Fitting a minibinder to a streptococcal ketol-acid reductoisomerase

How can a small protein cover nonpolar side chains while accommodating the charged groups beside them? Burying hydrocarbon is generally favourable, but taking water away from a charge is costly unless it finds a partner. This largely helical site on ketol-acid reductoisomerase from Streptococcus presents both kinds of surface to a three-helix, 63-residue minibinder. None of these binders was made or tested; all structures and binding effects are computed.

Target sequence: MQNHQDVRAKLFQLEQLVLDIYAELERQNPQFAPISWYVYHLGLDDEQASELMQYFLFQQDKSLEELTAWLEEWVATNRYSYPRDFIEKMARRYHEEVTRAVDRADASLSLEDLEQLKASGAFDGLDDFEE

Starting binder: RRRRRRRRLRRIVEKNEDLRKIAYSLFSKVAKSPDLTASQKIEIFAQIFFILLRVAEILEKSQ

The two are predicted to dock like this:
């Protein structure tokens, strides 16, 4: 019995179903695709996905044109070229999701949360850090 | 303005070797977490980013 092949067949069927659902959602809303879809579609590993998140976190003040240009080069270096329209949609989604997440963090994080993170040892390498 | 303050503090984080090392470690731990969804990772990344800005602000004021 080849359980490995059975799992592959089910995963392929699931993937096809997900792609069909995505195509319908995209038809209804061309800006539907979340960051997780782009990570999956481009086949990004954890390090690459983290690199993109860090870039968009630290470059939130850049214009969409600047973000798109950087992302176009980044994608081309790591994968094959994609149409500029695809890259712009991706950059817009990353920027929107990252900006909203930072605004939520700004509104929700407390001094208590910072102290918990500090107590966890995350900042033990900093000599000048004070509570 | 928030954007100017964030841009200044972001630059401090980028230029401080110890902060960059801490940031890399924290982002890497989140990225590799098997039980977190992509949405959860985004939220935690944003929280880490904001905390790094708070630490940079404290370091700036301690000069």

Each candidate is made from, and compared with, the parent sequence, meaning the best design so far. Residues belong to the binder unless assigned to the target.

Candidate 1 carries L26P and A31M in helix 2, where L26 rests on target A122 and A31 grazes target D46 and S50. Is complex formation favoured or disfavoured?

Prediction: Disfavoured. No reliable binding geometry emerges. Proline may disrupt the helix and methionine may crowd the interface, but their effects cannot be separated.

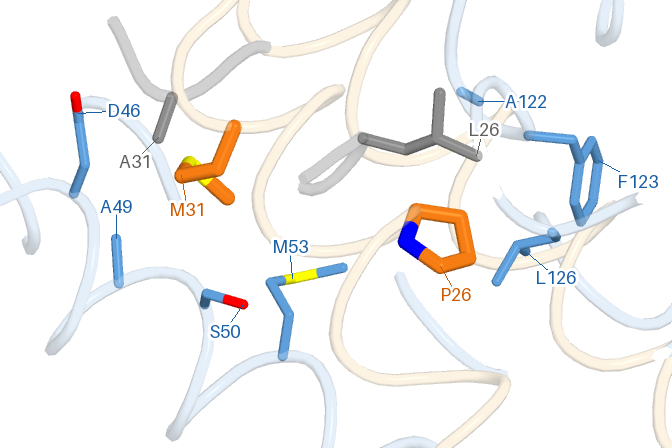
L26P and A31M near target D46, S50 and A122, with old side chains grey, new ones orange and target residues blue. In every panel, a dashed line is a polar contact in that particular model; the discussion ignores those that don't recur across predictions.

Candidate 2 makes A31K alone, replacing the methyl group beside target D46 and S50. What is the verdict?

Prediction: Detrimental. The binder cannot be placed with confidence. Lysine could in principle pair with the aspartate, so the result suggests too little room for a long side chain.

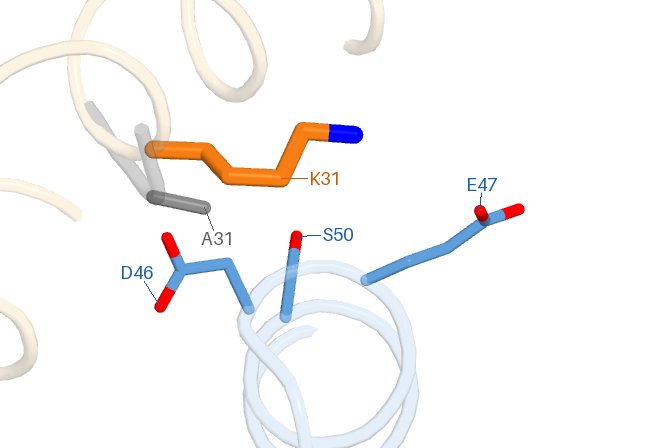
A31K beside target D46, E47 and S50.

Candidate 3 combines R3Y and F49M. R3 in helix 1 brushes target D61, while F49 in helix 3 sits against target L57, F58 and V102. What is the expected binding outcome?

Prediction: Probably diminished binding. The arrangement of the complex becomes uncertain. Flexible methionine may fill this nonpolar patch less well than a ring, though R3Y could contribute.

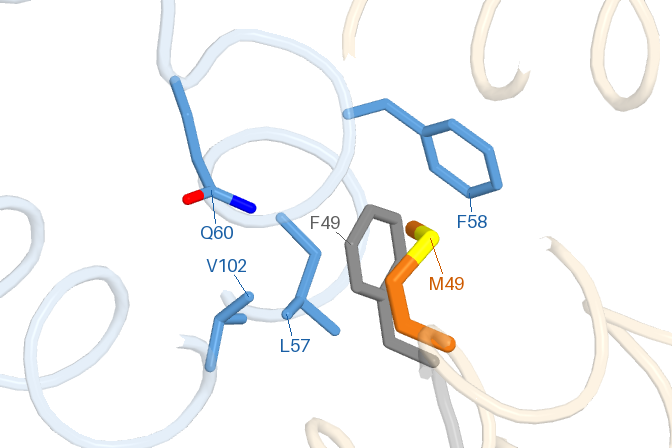
F49M among target L57, F58 and V102.

Candidate 4 pairs R10K with F49Y. R10 in helix 1 lies against target F58, hydrogen-bonds to its backbone and forms a salt bridge with target D61. F49 meets target L57, F58 and V102. Gain, loss or no change?

Prediction: Loss. Both new residues keep these interactions, so local contacts do not explain it. Elsewhere F45 gains target L57, but D18 and L19 lose target L126 and I22 loses target F123, perhaps reflecting a looser fit of helix 2.

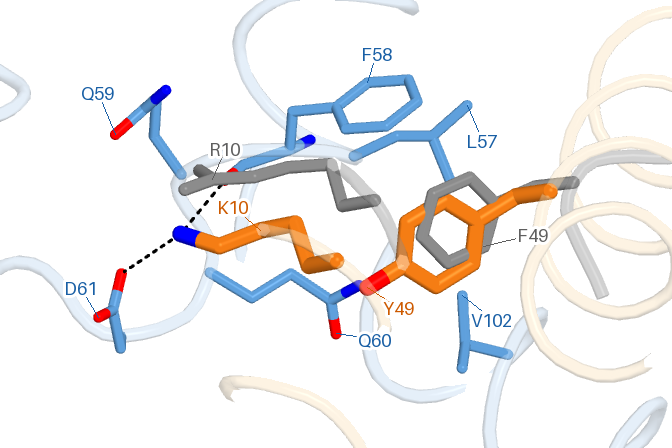
R10K and F49Y with target L57, F58, D61 and V102.

Candidate 5 introduces A31R at the alanine bordering target D46 and S50. Does this favour or disfavour complex formation?

Prediction: Strongly disfavoured. No dependable model of the complex results. Methionine, lysine and arginine here all accompany losses, consistent with a position that needs a small residue.

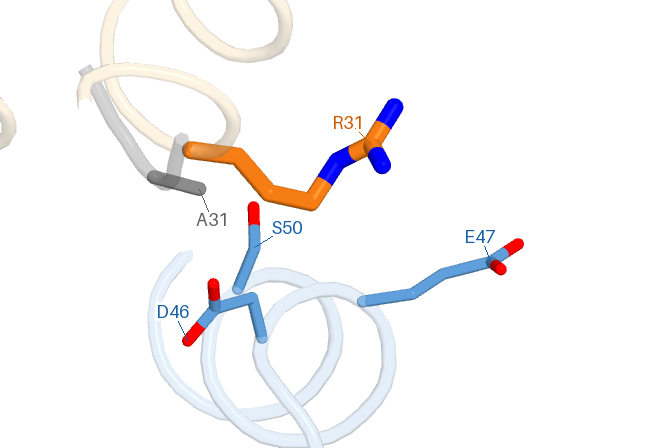
A31R beside target D46, E47 and S50.

Candidate 6 makes I42K in helix 3, where isoleucine nestles against target I35 and M53. Verdict on this substitution?

Prediction: Highly detrimental. The binder has no well-defined placement. The likely cost is putting a charge against nonpolar side chains while giving up isoleucine's branched shape.

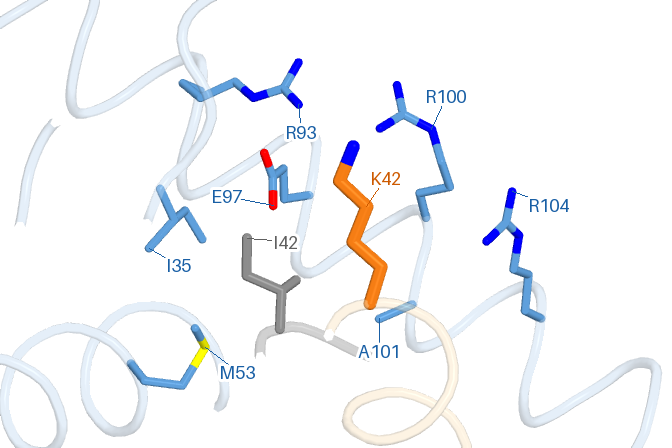
I42K with target I35, M53, E97 and R104.

Candidate 7 uses I58V to shorten a side chain that touches target F129 from late in helix 3. What binding outcome is expected?

Prediction: Probably unchanged binding. V58 has no persistent target partner, while R6 picks up target V102. The peripheral contact seems dispensable, and the parent sequence stays as it is.

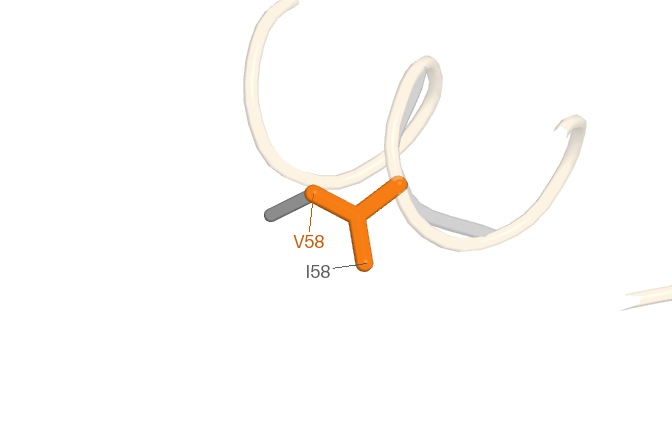
I58V with the old binder overlaid on the new pose and no target residue near enough to draw.

Candidate 8 changes helix 2 with D18T and F27W. D18 touches target L126, and F27 lies across target Q54, L57 and F58. Gain, loss or no change?

Prediction: A large loss. No convincing bound arrangement appears. Tryptophan may be too bulky for the space phenylalanine occupies, although D18T may share responsibility.

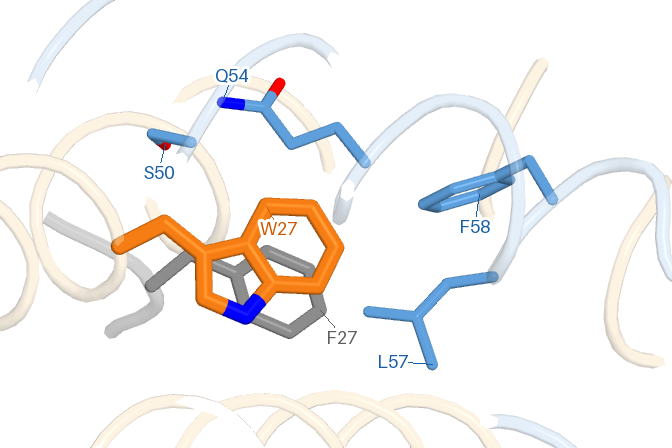
F27W facing target Q54, L57 and F58.

Candidate 9 joins R10K to F27M. R10 engages target F58 and D61, and F27 covers target Q54, L57 and F58. Is association favoured or disfavoured?

Prediction: Disfavoured. The new contacts cannot be assigned reliably. Position 27 may prefer the size and flat shape of phenylalanine, but neither replacement there is tried alone.

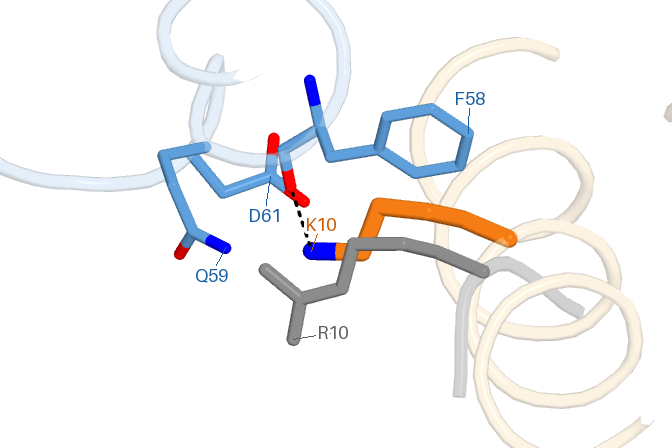
R10K near target F58, Q59 and D61.

Candidate 10 carries E14Y and K32H. E14 in helix 1 leans on target F58, while K32 in helix 2 only just reaches target D46. What is the verdict on this pair?

Prediction: Detrimental. Y14 makes no lasting target contact, and H32 merely skims target D46 and E47. Losing the glutamate's packing is one plausible cause.

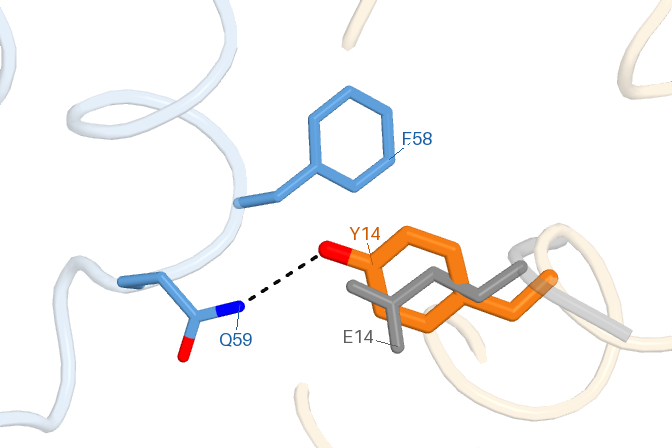
E14Y near target F58 and Q59.

Candidate 11 combines R10K and E14H. Both original residues touch target F58, and R10 also pairs with target D61. What is expected for binding?

Prediction: Probably diminished binding. The binder's position is left in doubt. Altering neighbouring helical turns may disturb the fit around target F58.

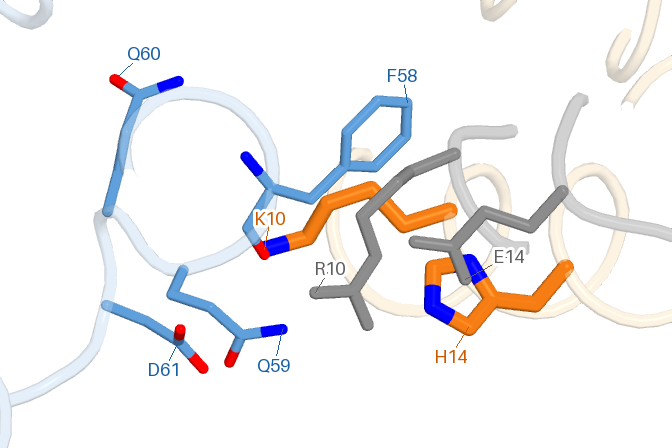
R10K and E14H with target F58, Q59 and D61.

Candidate 12 makes R54L in helix 3, replacing an arginine with no consistent target contact. Gain, loss or no change?

Prediction: A large gain, and this becomes the parent sequence. L54 also lacks a consistent partner, so direct contacts do not explain the result. Leucine may stabilise the binder or remove a charge that is awkward near nonpolar target surface.

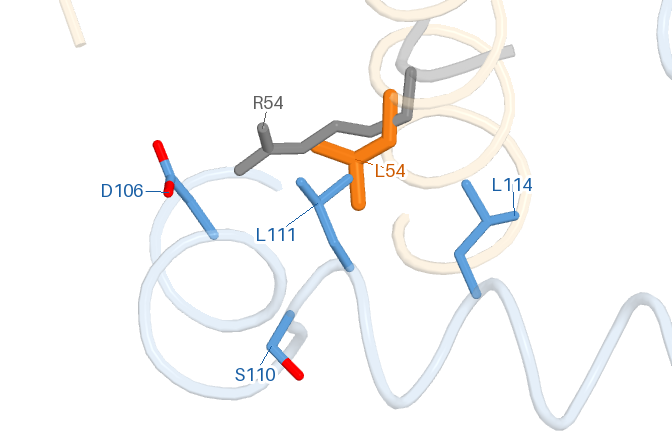
R54L with target D106, S110, L111 and L114.

Candidate 13 introduces F50K in helix 3, where the ring lies on target A105, D106 and L109. Is complex formation favoured or disfavoured?

Prediction: Disfavoured. K50 forms a salt bridge with target D106 and still touches target L109, but leaves target A105. Among other shifts, L54 and I58 reach target L114, while I51 loses target L109 and R6 loses its bridge to target D103. The new ion pair apparently does not repay the loss of a nonpolar side chain.

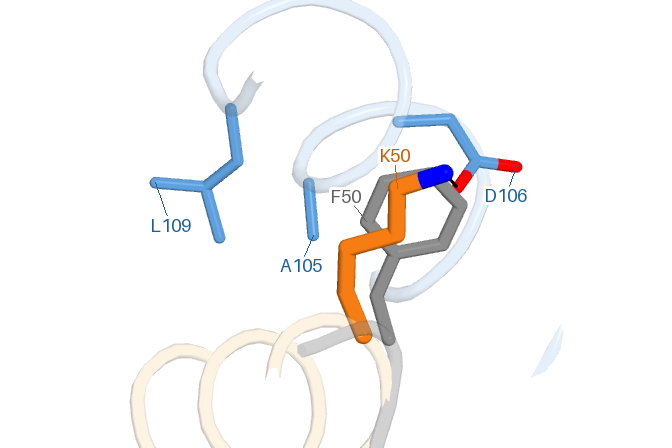
F50K against target A105, D106 and L109.

Candidate 14 pairs R7P with L59F. R7 in helix 1 packs against target D61 and forms a salt bridge with it; L59 in helix 3 touches target D128. Verdict on these substitutions?

Prediction: Detrimental. P7 scarcely reaches target D61, F59 keeps target D128, and R3 gains a bridge to target D103. The missing ion pair at position 7 and helical strain from proline are plausible causes, though L59F cannot be excluded.

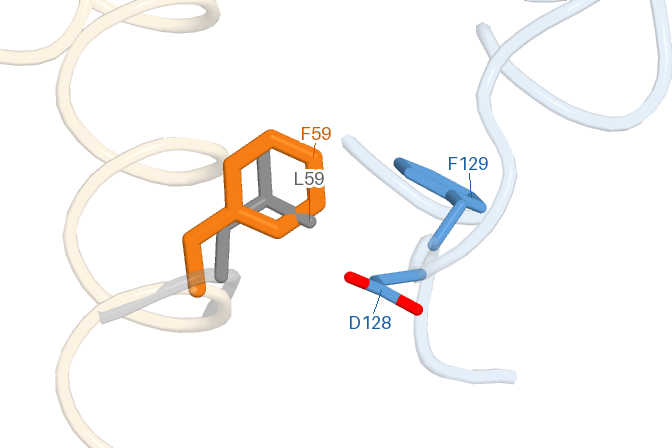
L59F near target D128 and F129.

Candidate 15 makes E14F alone, at the glutamate resting on target F58. What is the expected binding outcome?

Prediction: Probably diminished binding. F14 finds no stable partner, and K41 loses a salt bridge to target D46. As with tyrosine, an aromatic ring here seems unable to reproduce the glutamate's fit.

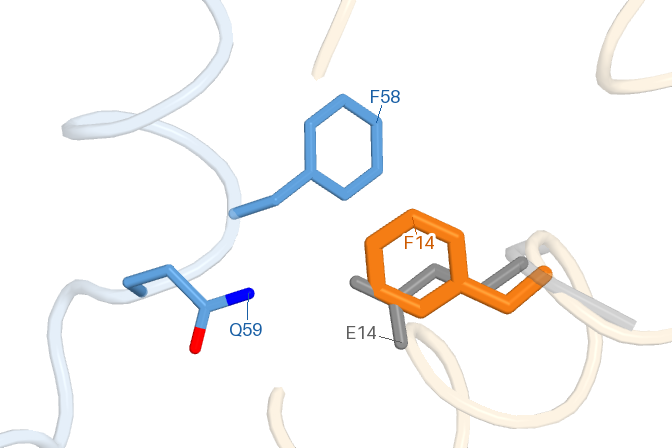
E14F near target F58 and Q59.

Candidate 16 combines E14V and F49V. Both original residues meet target F58, and F49 also reaches target L57 and V102. Gain, loss or no change?

Prediction: A large loss. The modelled complex is too uncertain to interpret. Valine is probably too short to span the patch at position 49, and its modest helix preference could matter at either site.

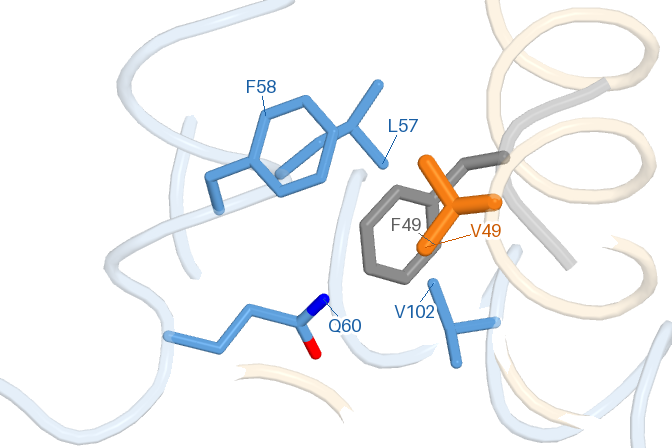
F49V among target L57, F58 and V102.

Candidate 17 carries R10K and F50I. R10 engages target F58 and D61, while F50 covers target A105, D106 and L109. Do they favour or disfavour complex formation?

Prediction: Favoured, and both join R54L in the parent sequence. K10 retains the packing and backbone hydrogen bond at target F58 but drops the salt bridge. I50 keeps the ring's partners and adds target V102. Elsewhere I58 gains target L111, and I22 loses target F123. Broader nonpolar packing at position 50 may explain the improvement, but neither substitution is isolated.

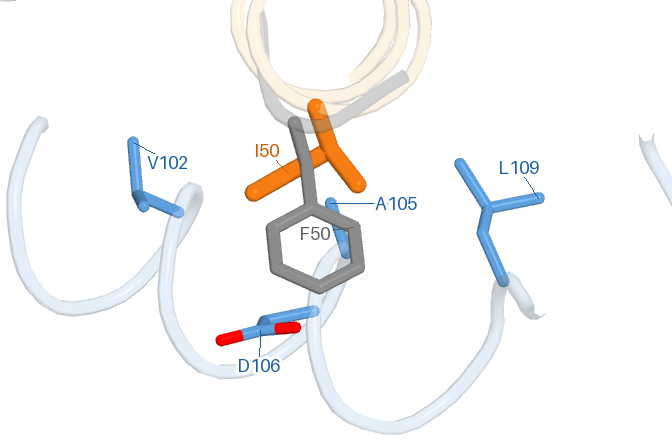
F50I with target V102, A105, D106 and L109.

Candidate 18 makes Q47I and F49Y in helix 3. Q47 rests on target L109, and F49 on target L57, F58 and V102. What is the verdict?

Prediction: Neutral, so neither is kept. I47 only brushes target A105 and L109, while Y49 preserves the ring's contacts. Tyrosine appears tolerable in this setting, although it accompanies a loss in candidate 4.

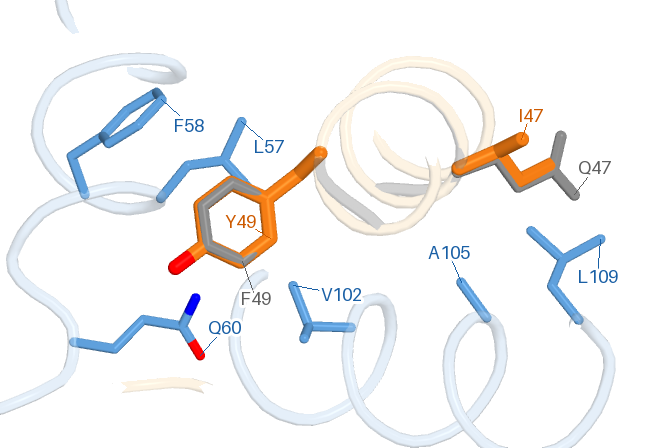
Q47I and F49Y with target L57, F58, V102, A105 and L109.

The best design overall is candidate 17, carrying R10K, F50I and R54L. It is predicted to bind far better than the starting binder, with a confidently modelled interface.

Final binder: RRRRRRRRLKRIVEKNEDLRKIAYSLFSKVAKSPDLTASQKIEIFAQIFIILLLVAEILEKSQ

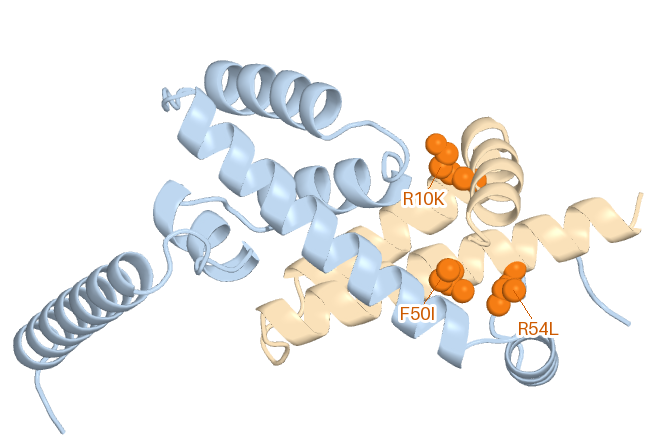
The whole final complex, with the target pale blue, the binder pale orange and the side chains changed by R10K, F50I and R54L as orange spheres.

The predictions favour a nonpolar face on helix 3: I42 against target I35 and M53, F45 against target M53 and L57, an aromatic ring at 49 against target L57, F58 and V102, and a hydrophobic residue such as isoleucine at 50. Leucine in place of arginine at 54 is the clearest single gain, and in the final model it reaches target S110 and L111.

Around target F58, the favoured design keeps V13, E14 and F27, with a long basic residue at 10 to hydrogen-bond to the target backbone. Salt bridges flank this packing, linking R6 to target D103 and D106, R7 to target D61, and E43 to target R104. The predictions argue against long side chains at 31, lysine at 42 or 50, and aromatic rings at 14. On the weaker evidence of paired substitutions, they also discourage proline within the helices, replacing F27 and removing the ring at 49.